Changing a minibinder against the ribonuclease P protein

The target was the ribonuclease P protein component from Gammaproteobacteria.

Target sequence: MSPKSGENAPCRFPKTARLGTAADFRRVFARPVRSTDDYFTVQALSGHAGRARLGLAIAKRHVRRAVDRNRLKRIAREVFRHEQMRLAGIDFVVSARAPAATAQRQILAESLRQHFERLHGRIDRTDPQARRGARTSQPR

Starting minibinder: MSEEEKSLLNFMKFLAQVILEDYGSEEETEFGFYDDDDEWVEFDSEEHKKIMREFIKEVFGIEQ

All structures and binding outcomes here were computed rather than measured, and could be mistaken.

In round 1, introducing F14H and F31A into the starting binder, the first incumbent, left predicted binding essentially unchanged. Histidine kept most of the phenylalanine's packing, including target P32, L45 and V93, and alanine still reached target A57. Neither phenyl ring seemed indispensable, but the incumbent stayed.

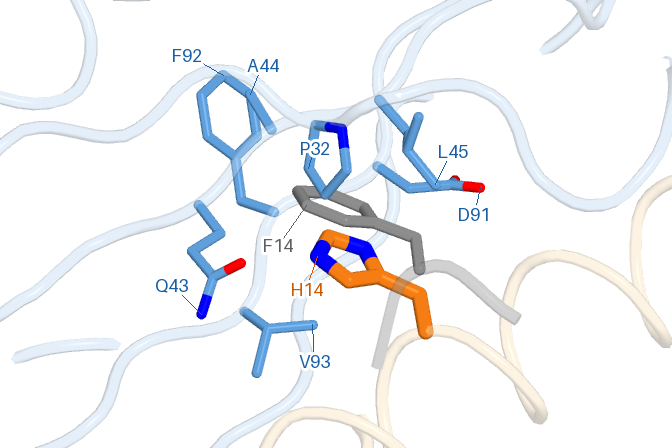
F14H beside target P32, L45 and V93, with the old side chain gray, the new one orange and target residues blue. Throughout, dashed lines are the polar contacts of just the one model drawn; a bond that most other predictions lack is treated as absent in the text.

Round 2 set F14Y, D22E and F43H against the incumbent, which held a large predicted advantage. The original residues had packed around target L45, formed a salt bridge with target R34 and touched target F13, respectively. The variant could not be placed reliably, leaving the cause unclear.

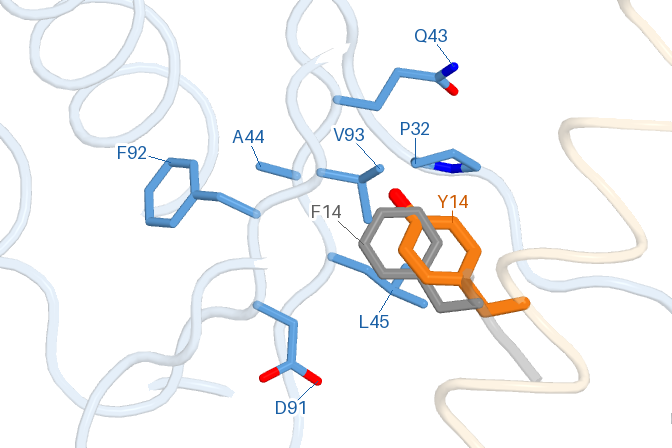
F14Y laid onto the earlier pose, near target P32, L45 and V93.

Were the binder to take on L9M, K13S and F43K, as in round 3, a large loss of binding would be expected. Binder L9 had rested against target T16 and F25, and binder F43 against target F13. Disturbing that packing may have hurt, but no trustworthy pose emerged to show it.

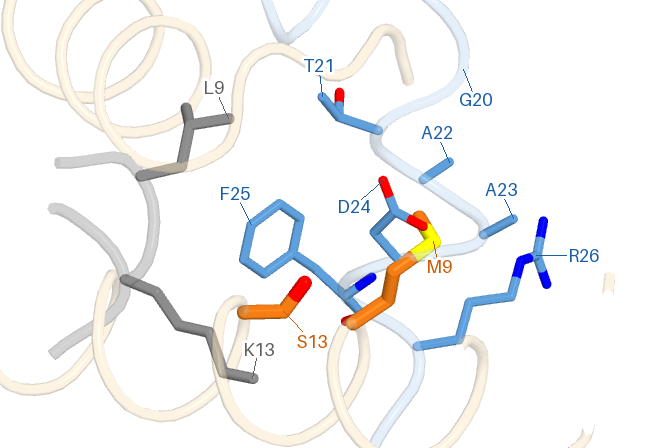
L9M and K13S laid onto the earlier pose, near target A22, F25 and R26.

The binder bearing W40Y and F60I in round 4 was predicted to perform like the incumbent. Tyrosine preserved tryptophan's packing on target L56 and K73, suggesting that a smaller aromatic could serve, while isoleucine firmed up a marginal contact with target F25. Neither change was kept.

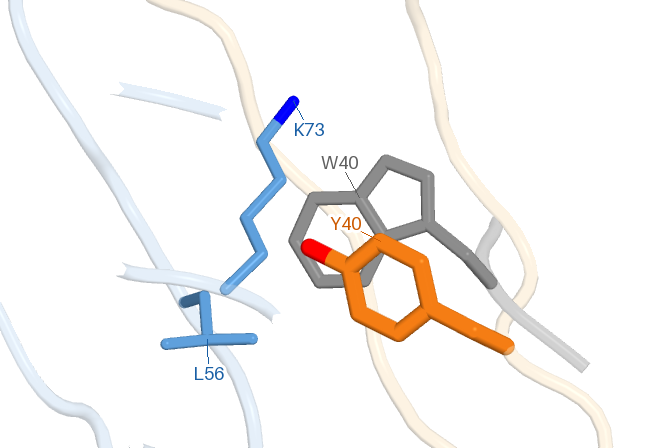
W40Y beside target L56 and K73.

When round 5 introduced Q17R, E21D and D22P, predicted binding weakened. The pose shifted, and binder position 22 lost its salt bridge to target R34 and hydrogen bond to target Q43. Proline can supply neither and tends to disrupt helices. Arginine also gave up glutamine's packing on target F29.

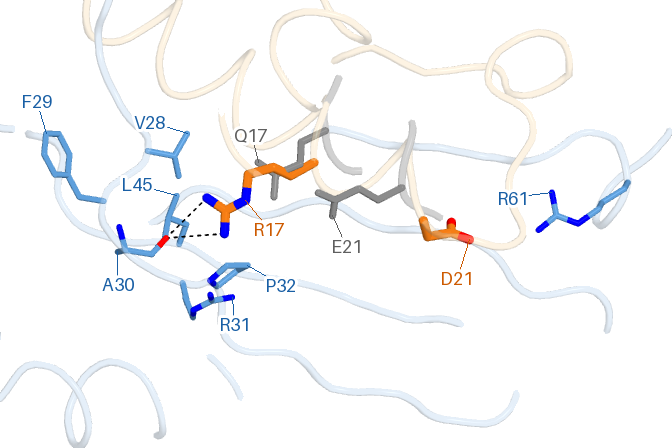
Q17R and E21D near target F29, A30 and R61.

Round 6 compared S7A, E28Q and I51E with the incumbent, and the predicted advantage went to the variant. Alanine traded hydrogen bonds to target R53 for packing on target H48. Glutamine kept the backbone bond to target K60, and glutamate newly reached target R12 and F13. No change could be credited alone, and all were carried forward.

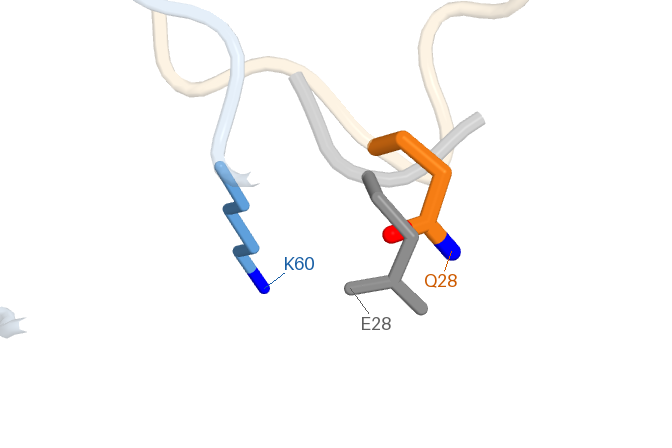
E28Q beside target K60.

Taking on A7S, N10F and Y23D in round 7 brought a large predicted loss. Aspartate abandoned tyrosine's contacts with target A57, A59, H62 and S95. In a shifted pose, binder F10 took over target A44 and L45 from binder F14, suggesting that the rings competed for one patch.

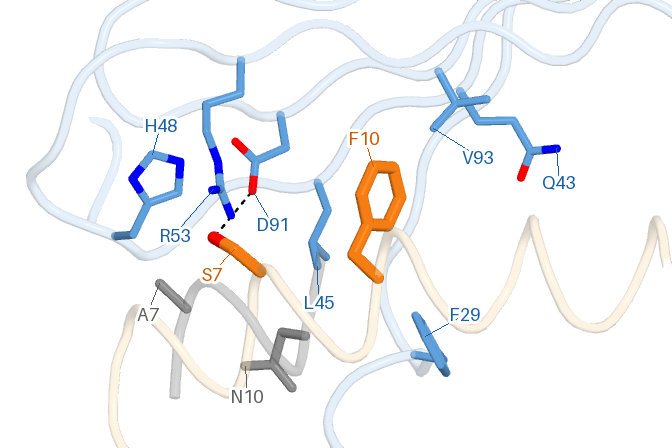
N10F and A7S near target F29, L45, D91 and V93.

The binder bearing M1F, F11N and M52Y in round 8 fell far behind the incumbent in predicted binding. Binder F11 had packed against target R53, L54, G55 and D91. Small, polar asparagine would plausibly cover that surface poorly, though the variant had no dependable pose to inspect.

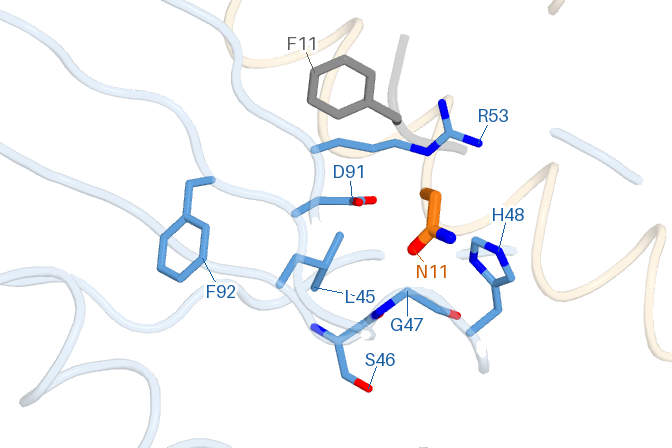
F11N laid onto the earlier pose, near target H48, R53 and D91.

When L15Y, D22E and E58A were introduced in round 9, predicted binding weakened greatly. Tyrosine added contacts with target G55 and L56, and glutamate kept the bridge to target R34. However, binder F11 left target G55 and binder Y23 lost its hydrogen bond to target S95. The bulkier residue at 15 may have crowded the helix face.

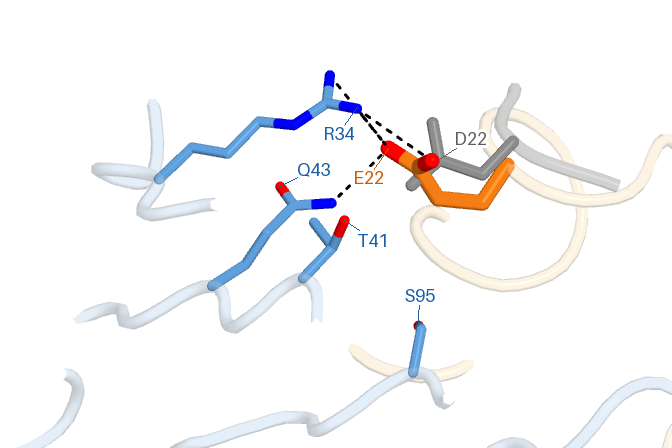
D22E near target R34, Q43 and S95.

Round 10 matched E30S, G32W and E42D against the incumbent, and the prediction favored the incumbent. Backbone pairing survived and tryptophan added packing, but serine could not maintain glutamate's salt bridges to target R69 and K73. Binder D22 also lost its bridge to target R34. The lost charge pairs may have outweighed the added packing.

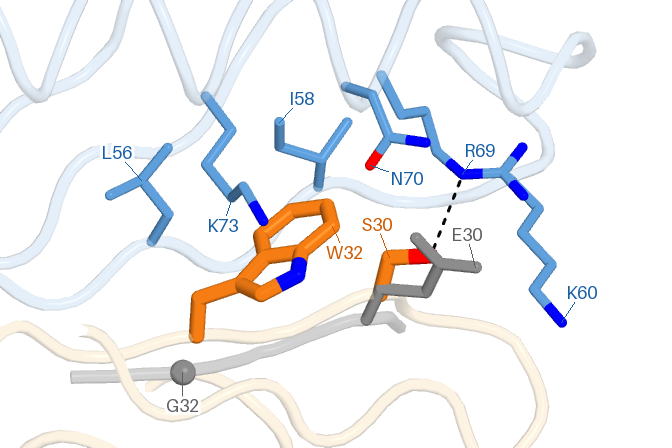
E30S and G32W near target L56, I58, R69 and K73.

Adopting G32A and Y34M in round 11 produced a predicted improvement. Both positions kept their backbone bonds, to target L56 and L54 respectively. Methionine lost tyrosine's hydrogen bond to target R77 but still packed on target L54, R77 and F80, while binder D38 and W40 gained hydrogen bonds to target R77 and K73. A flexible side chain perhaps let the neighboring strand settle. This variant became the incumbent.

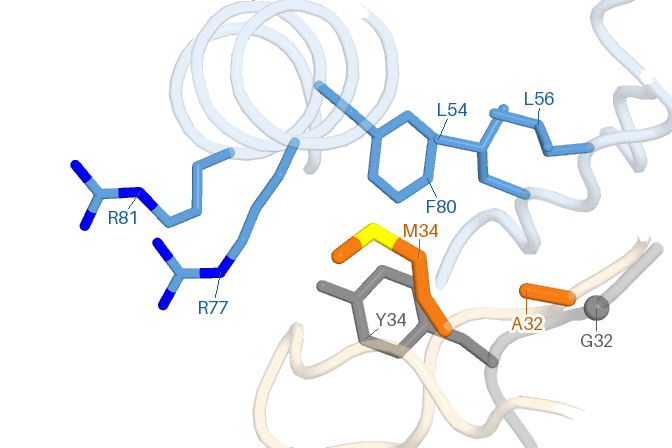
Y34M and G32A near target L54, L56, R77 and F80.

The binder bearing N10R, M34Y and E51Q in round 12 was predicted to underperform the incumbent. Arginine only grazed target G47 and H48, and glutamine lost touch with target F13. Tyrosine packed much as methionine had, but the newly gained hydrogen bonds from binder D38 and W40 disappeared.

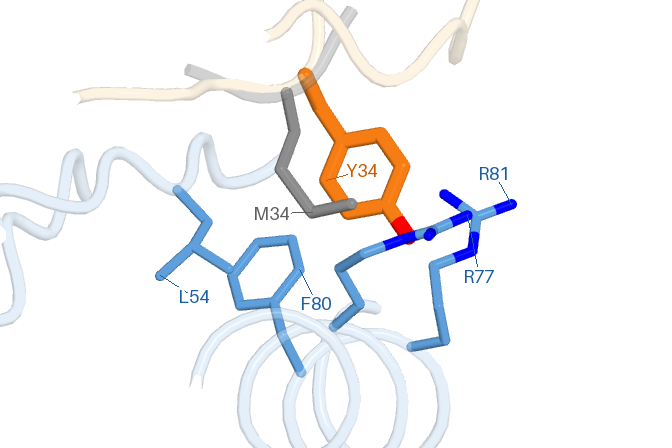
M34Y beside target L54, R77 and F80.

When round 13 introduced N10R, H48M and E51Q, predicted binding stayed about the same. Arginine packed on target H48, while the binder's own positions 48 and 51 made no lasting contact. The pose shifted, pairing binder E26 with target R61 but separating binder Y23 from target A59. Gains and losses may have balanced, and the incumbent remained.

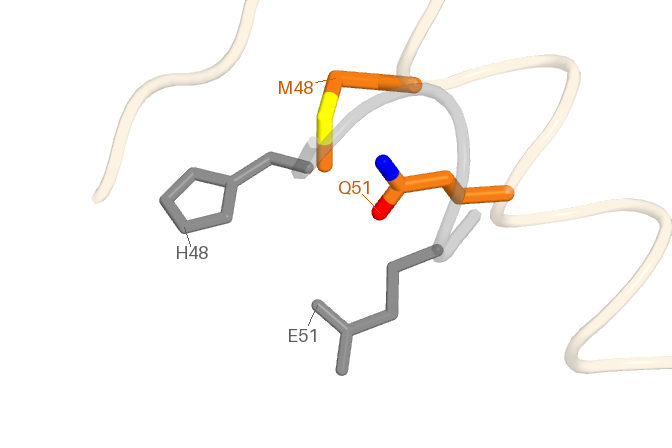
E51Q and H48M, with the old binder laid onto the new pose and no target residue close enough to draw.

Round 14 put F11L, V18Q and V59K against the incumbent, which won by a wide predicted margin. In a shifted pose, leucine retained only target G55 from phenylalanine's patch. Glutamine left target V93 for a hydrogen bond to target Q43, and lysine lost valine's contact with target L19. Reduced hydrophobic packing was a plausible cause.

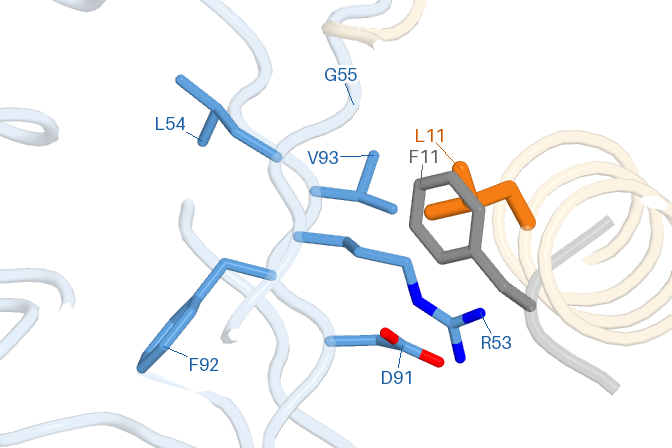
F11L near target R53, L54, G55 and D91.

Were the binder to take on N10R, F11M and E51Q, as in round 15, better binding would be expected. Methionine preserved phenylalanine's contacts with target R53, L54, G55 and D91, and arginine now formed a salt bridge with target D91. Because N10R and E51Q had brought no gain in other company, flexible methionine may have made room for that bridge, though it was never tested alone. All three changes were kept.

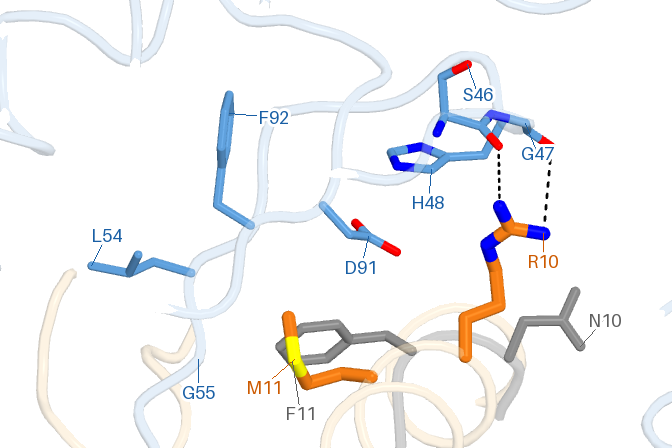
F11M and N10R near target H48, L54, G55 and D91.

The binder bearing M34Y and I62V in round 16 was predicted to fall far short of the incumbent. Binder position 62 made no stable contact either way. Tyrosine added packing on target F80 and R81, but binder D36 lost its salt bridge to target R51, and binder D38 again lost its backbone bond to target R77. As in round 12, the ring may have unsettled its neighbors.

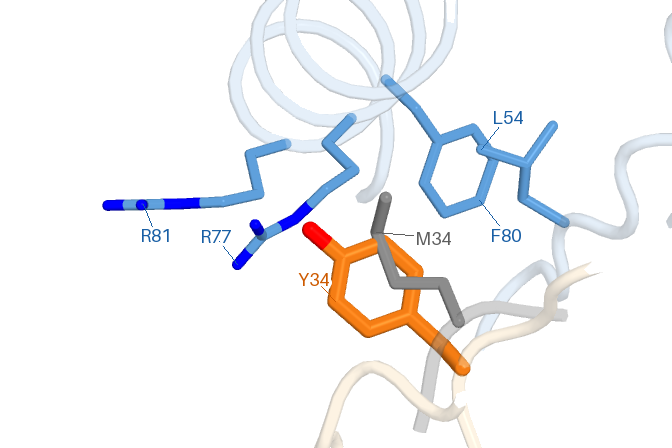
M34Y beside target L54, R77, F80 and R81.

The best design came from round 15 and was predicted to bind far better than the start. It differed by S7A, N10R, F11M, E28Q, G32A, Y34M and I51Q.

Final sequence: MSEEEKALLRMMKFLAQVILEDYGSEEQTEFAFMDDDDEWVEFDSEEHKKQMREFIKEVFGIEQ

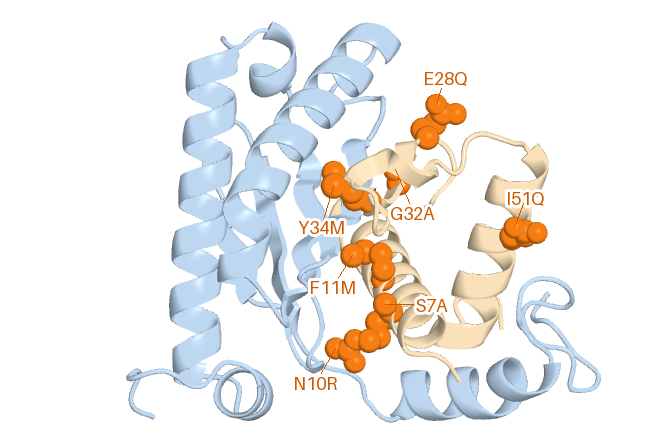
The final complex, with the target pale blue, the binder pale orange and side chains that differ from the start as orange spheres.

The predictions favored a binder that paired its backbone, at positions 28, 30, 32 and 34, with target K60, I58, L56 and L54, and laid a helix across the target's sheet. On that helix, binder M11, F14, L15 and V18 supplied hydrophobic packing around target G55 and V93, while binder Y23 covered target A57 and hydrogen-bonded to target S95. The best combinations had flexible methionines at binder positions 11 and 34 and a small alanine at 32. Complementary charges lined this core: binder R10 met target D91, and acidic binder D22, E30, D36 and E42 met target R34, R69, R51 and K73, respectively.

The predictions disfavored variants with proline at binder position 22, polar residues at 11 or 18, aspartate at 23, no acid at 30, or bulky rings at 10, 15, 32 or 34. Each of these came with other changes, so the individual cautions remain inferences.